The target is rubrerythrin from a Gammaproteobacteria bacterium.

Target sequence: MNTKFKECLLEVYHAEQAGEAIFELMLQNANNDKERFIFGSMLQLETEAKAIMRPTLVKLELPILENPISREQGIKVGEVFREMPFNELIENIYTSVKNIYLPQYAELETLITEDEKECFELAKFMGDHERALLEASDNIIKENEAFMEPVTEMLRFPIPLKK

Starting binder sequence: MSEEEEKVKLTPSEKRRLARFFVRLEAAIYKLKKQDPEDERVRKMIERYARLADGIVELLVGKPPAELTAGMTQEERKEYYERIVRRVEEEER

A model of the two together, with the target as the first chain:
């Protein structure tokens, strides 16, 4: 098994833990049902992505214990992000996914081939969920209808839209 | 013995992960500066990422940035942070 893939996969797993902390803080500060739906759905996606990774991590003999420093990193990011008004926050999420997180997750996809079916499908899912966050953020900025559809279509356990 | 003293230690793997995130923050700042550094929205984003970088260094060193960089220019501070990150990348795995 590719050592670079295993290292990158573990990095992505820890990044999901940081992402959960980020969206938990944004959800905590949400001001209305629309914002709670947006951040609740983003949080749900991070949680599901983290959980989906664990069987593959175990098969690769990688640890699945959560990392407290990853959550602290996420809390520091979330503390900076939650100072923003909603529209600036969404623009910041868009920019951060585009420039920081998606490149990291896309790297994972480059380290595996279709011959390793399970790992290949997981890597594609991890990249795709970041692209979904990017697309949803863009939809919100542009005030498009069905703005969260890229995220909610990926969820196994979708957050209900309140009335 | 104080629980705060015990919580300062990071494993080499944890340090390397934080250092990699710092490098990604610096790359993002560089990209933003190339766009339009006079745009207020871009300047705010750069400032926010710089604050995140300070937070990462604090996690790596266990001390507030103000204590570490008192009296430094911005360039001296940047070079100091880069030295910390390089040392982490050079540590035994």
């Amino acid at each position: 098994m590719n050592t670079k893939f295993k290292e990158c996969l573990l990095e992505v797993y820890h990044a999901e833990q940081a992402g959960e902390a980020i969206f938990e803080l944004m959800l905590q500060n949400a001001n209305n049902d629309k914002e709670r739906f947006i951040f609740g759905s983003m949080l749900q996606l991070e949680t599901e992505a983290k959980a989906i990774m664990r069987p593959t991590l175990v098969k690769l003999e990688l640890p699945i214990l959560e990392n407290p420093i990853s959550r602290e990193q996420g809390i520091k990011v979330g503390e900076v992000f939650r100072e923003m008004p909603f529209n600036e926050l969404i623009e910041n999420i868009y920019t951060s996914v585009k420039n920081i997180y998606l490149p990291q997750y896309a790297e994972l996809e480059t380290l595996i081939t279709e011959d390793e079916k399970e790992c290949f499908e997981l890597a594609k899912f991890m990249g795709d969920h970041e692209r979904a966050l990017l697309e949803a953020s863009d939809n919100i900025i542009k005030e498009n209808e069905a703005f969260m559809e890229p995220v909610t279509e990926m969820l196994r356990f979708p957050i209900p839209l309140k009335k | 013995m104080s629980e705060e003293e015990e919580k300062v230690k990071l494993t080499p793997s944890e340090k390397r992960r934080l250092a990699r995130f710092f490098v990604r923050l610096e790359a993002a700042i560089y990209k933003l500066k190339k766009q339009d550094p006079e745009d207020e929205r871009v300047r705010k984003m750069i400032e926010r990422y710089a604050r995140l970088a300070d937070g990462i260094v604090e996690l790596l060193v266990g001390k507030p940035p103000a204590e570490l960089t008192a009296g430094m220019t911005q360039e001296e501070r940047k070079e100091y942070y880069e030295r910390i990150v390089r040392r982490v990348e050079e540590e035994e795995r």

Every structure and binding outcome here is a computed prediction, and none has been measured in an assay.

## Positions 49 and 89

The binder's Tyr49, in helix 2, hydrogen-bonds to the target's Ser96 and rests against Ile100, while Glu89, in helix 4, makes no lasting contact. With Tyr49 to Ala and Glu89 to Leu, is predicted binding tightened or loosened?

Loosened greatly, by the look of it. The design cannot be placed reliably, so the starting sequence remains the baseline. Losing tyrosine's ring and hydroxyl is the likelier cause.

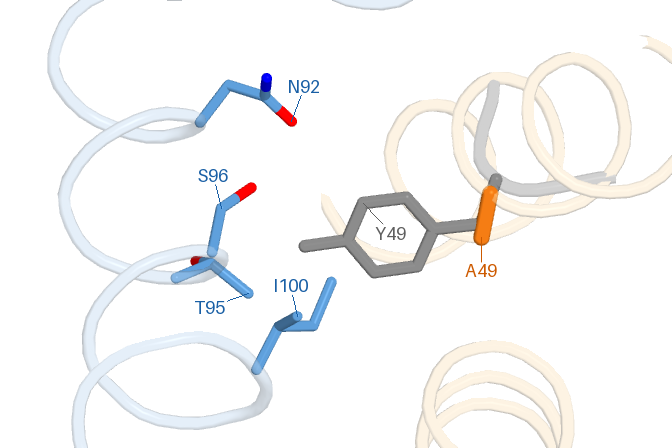
Tyr49 to Ala, overlaid on the earlier pose near the target's Ser96 and Ile100, with the old side chain gray, the new one orange and target residues blue. Throughout, dashed lines are the polar contacts of just the one model drawn; the text counts only contacts that most of the models share.

## Positions 31 and 59

Lys31 in helix 1 grazes the target's Asn99, and Leu59 in helix 2 lies against its Gln73 and Lys76. Weaker or stronger: the binder with Lys31 to Thr and Leu59 to Asp?

Weaker, in the prediction. Thr31 still grazes Asn99. Asp59 bonds to Gln73 and pairs with Lys76, but the binder's Glu58 loses its own salt bridge to that lysine. Trading one bridge for another may not repay the lost nonpolar contact.

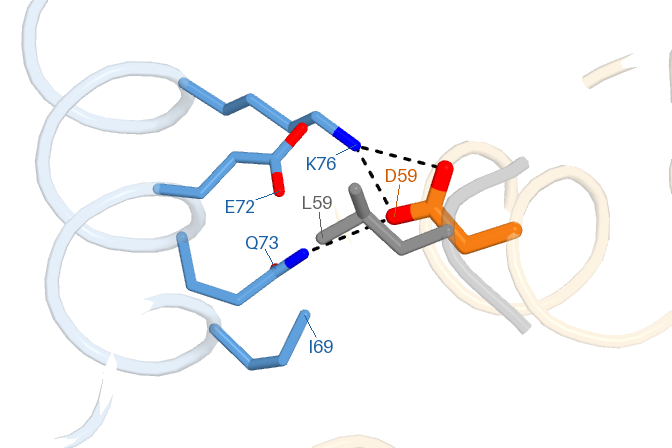
Leu59 to Asp beside the target's Gln73 and Lys76.

## Positions 28 and 49

Ala28 in helix 1 and Tyr49 both touch the target's Ile100, and the tyrosine also bonds to Ser96. What do you predict for target engagement with Ala28 to Lys and Tyr49 to Glu?

Probably much weaker engagement. No dependable pose emerges. Both substitutions bring charge to a nonpolar side chain, where shedding water is likely to be costly.

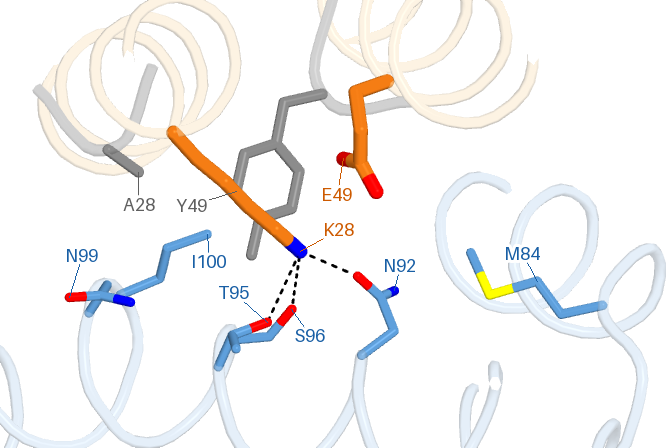
Tyr49 to Glu and Ala28 to Lys near the target's Ser96 and Ile100.

## Positions 32 and 55

Leu32 in helix 1 brushes the target's Thr95, and Gly55 in helix 2 brushes its Lys76. With Leu32 to Tyr and Gly55 to Glu, does modelled binding tighten or loosen?

It loosens sharply. Tyr32 finds no steady partner. Glu55 pairs with Lys76, but Glu58 loses that bridge, and the binder's Ala28 and Met45 slip off Ile100 and Thr95. The added bulk may unseat the helices.

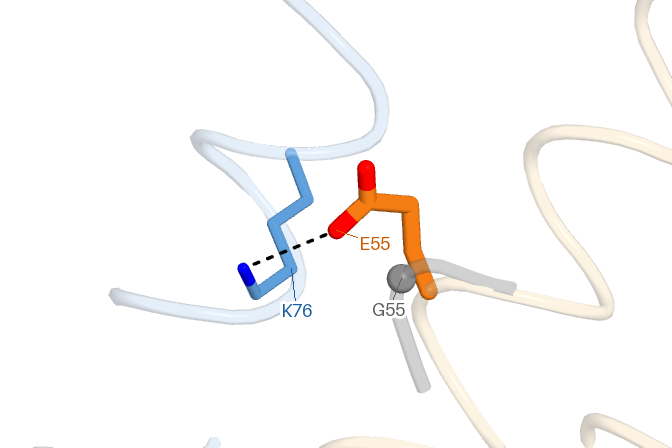
Gly55 to Glu beside the target's Lys76.

## Positions 24 and 58

Arg24 in helix 1 lies along the target's Ile100 and Gln104 and pairs with Glu107, while Glu58 pairs with its Lys76. Weaker or stronger: the binder with Arg24 to Thr and Glu58 to Asp?

Much weaker, as computed, with no trustworthy pose. Aspartate keeps the charge, but both replacements are shorter and may not reach their partners.

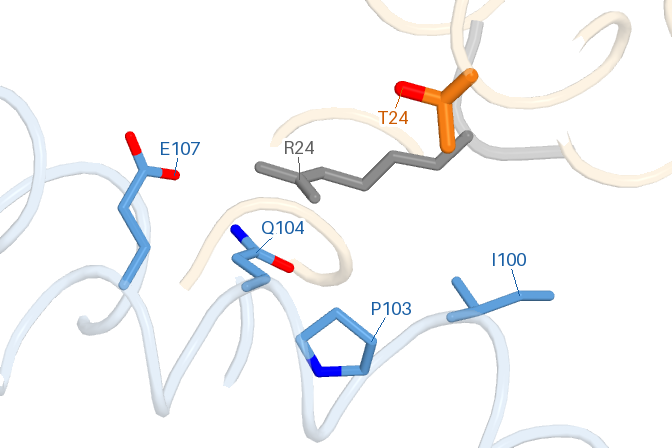
Arg24 to Thr, overlaid on the earlier pose near the target's Ile100, Gln104 and Glu107.

## Positions 14 and 49

The binder's Glu14, in helix 1, hydrogen-bonds to Asn67 in a target loop, and Tyr49 meets the target's Ser96 and Ile100. How should Glu14 to Tyr and Tyr49 to His affect engagement?

Predicted engagement falls steeply, and the placement becomes uncertain. Histidine keeps a ring but may be too short to bond with Ser96. Tyrosine could also be too bulky beside Asn67.

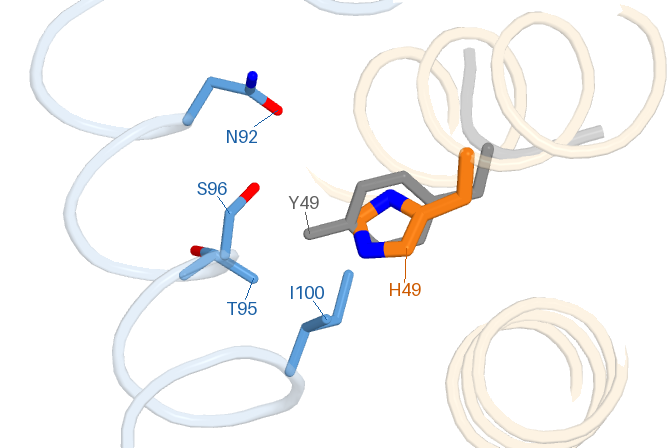
Tyr49 to His, overlaid on the earlier pose near the target's Ser96 and Ile100.

## Positions 25 and 45

Leu25 in helix 1 just reaches the target's Ile100, and Met45 in helix 2 covers its Asn92 and Thr95. With Leu25 to Trp and Met45 to Tyr, is predicted binding tightened or loosened?

Loosened, it appears. Trp25 presses against Ile100, and Tyr45 keeps methionine's contacts while adding a hydrogen bond to Ser96. However, the binder's Tyr49 loses its bonds to that serine, suggesting that the new rings displace a better interaction.

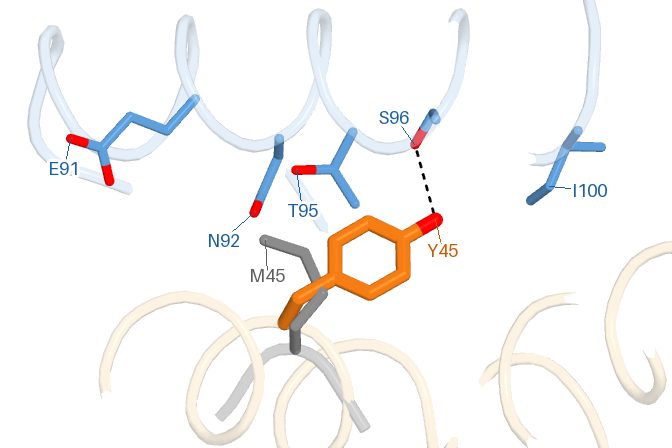
Met45 to Tyr near the target's Asn92, Thr95 and Ser96.

## Positions 10 and 48

Leu10, in a binder loop, touches the target's Ile69. Arg48 in helix 2 lies across its Val80 and Met84 and forms a salt bridge with Glu88. Weaker or stronger: the binder with Leu10 to Pro and Arg48 to Asn?

Stronger, in the model, and this design becomes the baseline. Pro10 still touches Ile69, while Asn48 keeps both nonpolar contacts and hydrogen-bonds to Glu88. Proline may stiffen the loop, and asparagine has less flexibility to lose on binding, but neither can be credited alone.

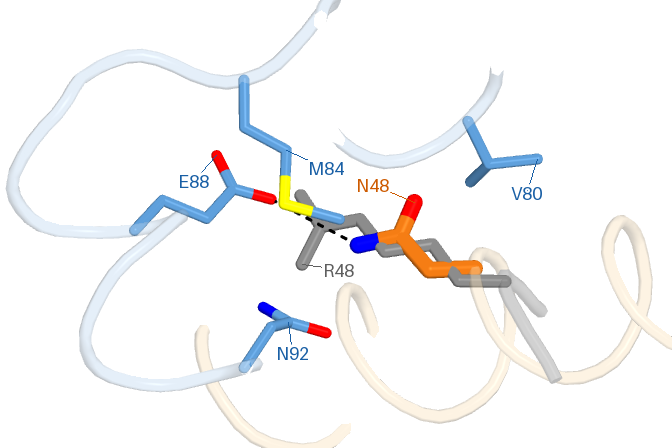
Arg48 to Asn near the target's Val80, Met84 and Glu88.

## Positions 18 and 21

In helix 1, Leu18 meets the target's Ile69 and Gln73, and Phe21 nestles among its Gln73, Val77, Ile100 and Tyr101. What do you expect from Leu18 to Gln and Phe21 to Tyr?

Probably far weaker engagement, with no reliable pose. Both add polar groups to a largely greasy patch, where they may lack hydrogen-bond partners.

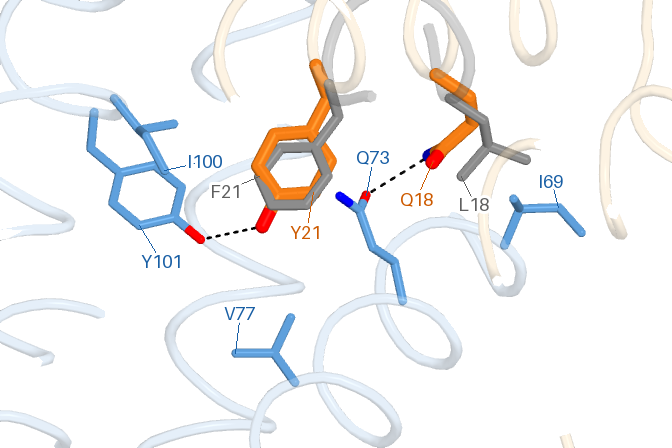
Phe21 to Tyr and Leu18 to Gln near the target's Ile69, Gln73, Val77, Ile100 and Tyr101.

## Positions 8 and 14

In the baseline, the loop residue Val8 touches the target's Pro68 and Ile69, and Glu14 contacts its Asn67 and Ile69. With Val8 to Phe and Glu14 to Phe, is modelled binding tightened or loosened?

Loosened a great deal, and the pose is unresolved. Phenylalanine cannot replace the hydrogen bond to Asn67, and either ring may crowd this edge.

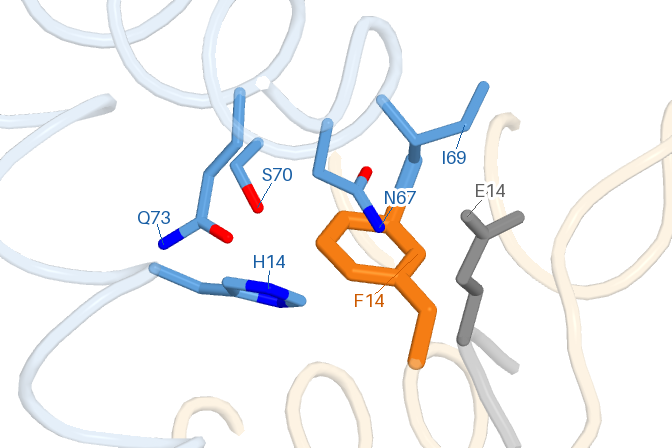
Glu14 to Phe near the target's Asn67 and Ile69.

## Positions 9 and 20

Lys9, in the same loop, skims the target's Ile69, while Arg20 in helix 1 forms a salt bridge with its Glu11. Weaker or stronger: the binder with Lys9 to Tyr and Arg20 to Gly?

Neither, by the prediction, so the baseline stays. Tyr9 also skims Ile69, and Gly20 makes no steady contact. The bridge seems dispensable, perhaps because the binder's Arg17 also reaches Glu11.

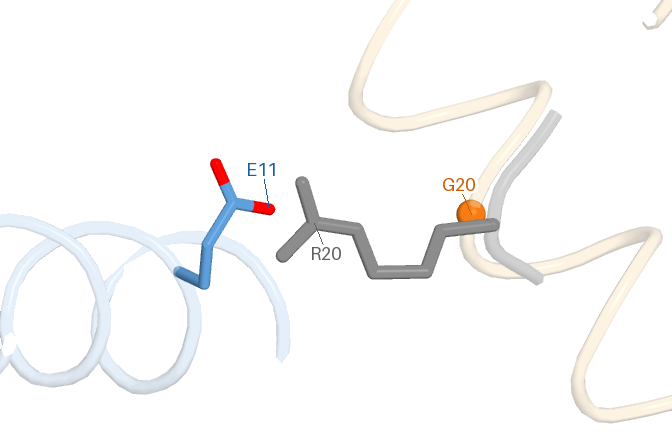
Arg20 to Gly beside the target's Glu11.

## Positions 20 and 59

Arg20 pairs with the target's Glu11, and Leu59 now rests on its Glu72, Gln73 and Lys76. What follows for engagement from Arg20 to Glu and Leu59 to Ser?

Probably a large loss, with no credible placement. Since glycine was tolerated at position 20, the missing bridge is an unlikely explanation. Repulsion from Glu11, the loss of leucine's nonpolar surface, or both could be responsible.

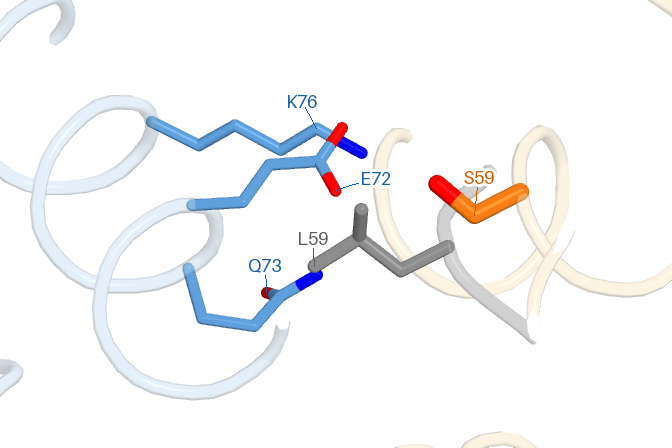
Leu59 to Ser near the target's Glu72, Gln73 and Lys76.

## Positions 14 and 52

Glu14 bonds to the target's Asn67 and touches Ile69, while Leu52 in helix 2 sits on its Val77 and Val80. With Glu14 to Asp and Leu52 to Ile, is predicted binding tightened or loosened?

Tightened, by the look of it, and both substitutions join the baseline. Each keeps its predecessor's partners, though the binder's Tyr49 loses a contact with Thr95. The contacts do not explain the gain, which may reflect a subtly better fit.

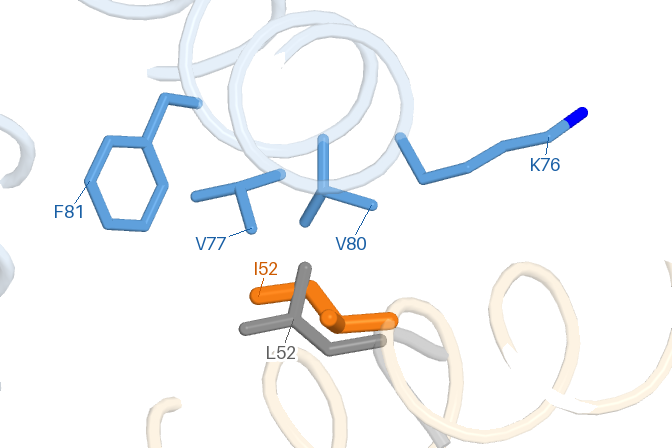
Leu52 to Ile near the target's Val77 and Val80.

## Arg24 and Glu58

Arg24 now lies along the target's Ile100 and Gln104, and Glu58 still pairs with its Lys76. Weaker or stronger: the binder with Arg24 to Pro and Glu58 to Val?

Far weaker, as modelled. Pro24 retains only Ile100, and Val58 makes no lasting contact. The binder's Phe21 and Ala28 also lose touch with Gln73 and Ile100, respectively. Proline may distort helix 1, compounding the lost bridge.

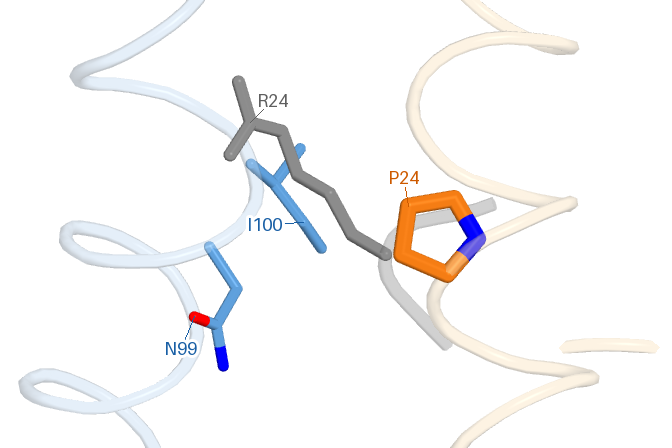
Arg24 to Pro near the target's Asn99 and Ile100, with the old binder overlaid on the new pose.

## Positions 31 and 56

Lys31 lightly touches the target's Asn99, as Ile56 in helix 2 does its Gln73. What do you predict for Lys31 to Ser and Ile56 to His?

Probably much weaker engagement. Ser31 has no steady partner. His56 hydrogen-bonds to Gln73, but the binder's Phe21 loses both Gln73 and Val77, so histidine may gain its bond by dislodging that ring.

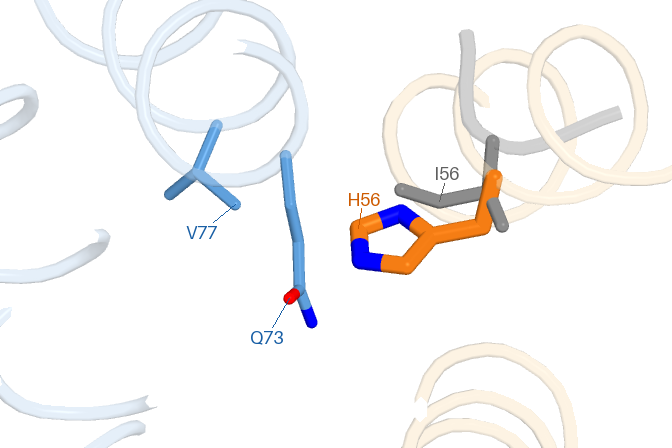
Ile56 to His near the target's Gln73 and Val77.

## What the target wants

The best design carries Leu10 to Pro, Glu14 to Asp, Arg48 to Asn and Leu52 to Ile. Its predicted binding is far better than at the start, with a confidently modelled interface.

Final binder sequence: MSEEEEKVKPTPSDKRRLARFFVRLEAAIYKLKKQDPEDERVRKMIENYARIADGIVELLVGKPPAELTAGMTQEERKEYYERIVRRVEEEER

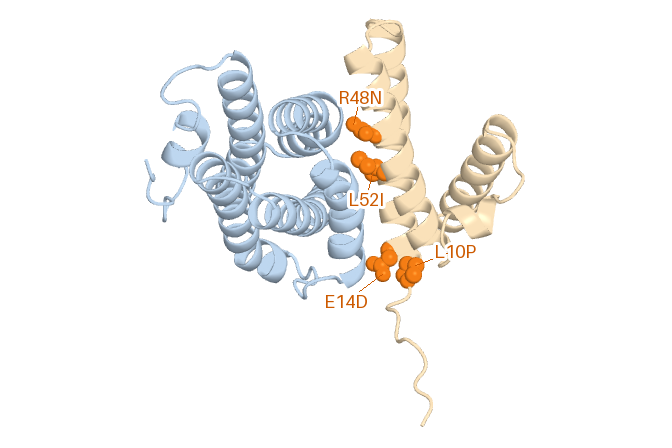
The final complex, with the target pale blue, the binder pale orange and the substituted side chains as orange spheres.

Because substitutions came in pairs, single-position lessons are inferences. The predictions favor a nonpolar center: the binder's Leu18, Phe21, Ala28 and Ile52 covering the target's Ile69, Val77, Val80, Ile100 and Tyr101, with Leu59 alongside. They also favor keeping Tyr49 bonded to the target's Ser96, and long side chains at 24 and 58, where arginine reaches Gln104 and glutamate reaches Lys76.

Toward the edges, they favor proline at binder position 10 and compact polar residues at 14 and 48, bonding to the target's Asn67 and Glu88. They disfavor added charge or polarity in the center, rings at position 14, proline at 24, and new bonds to the target's Gln73, Lys76 or Ser96 that displace existing contacts.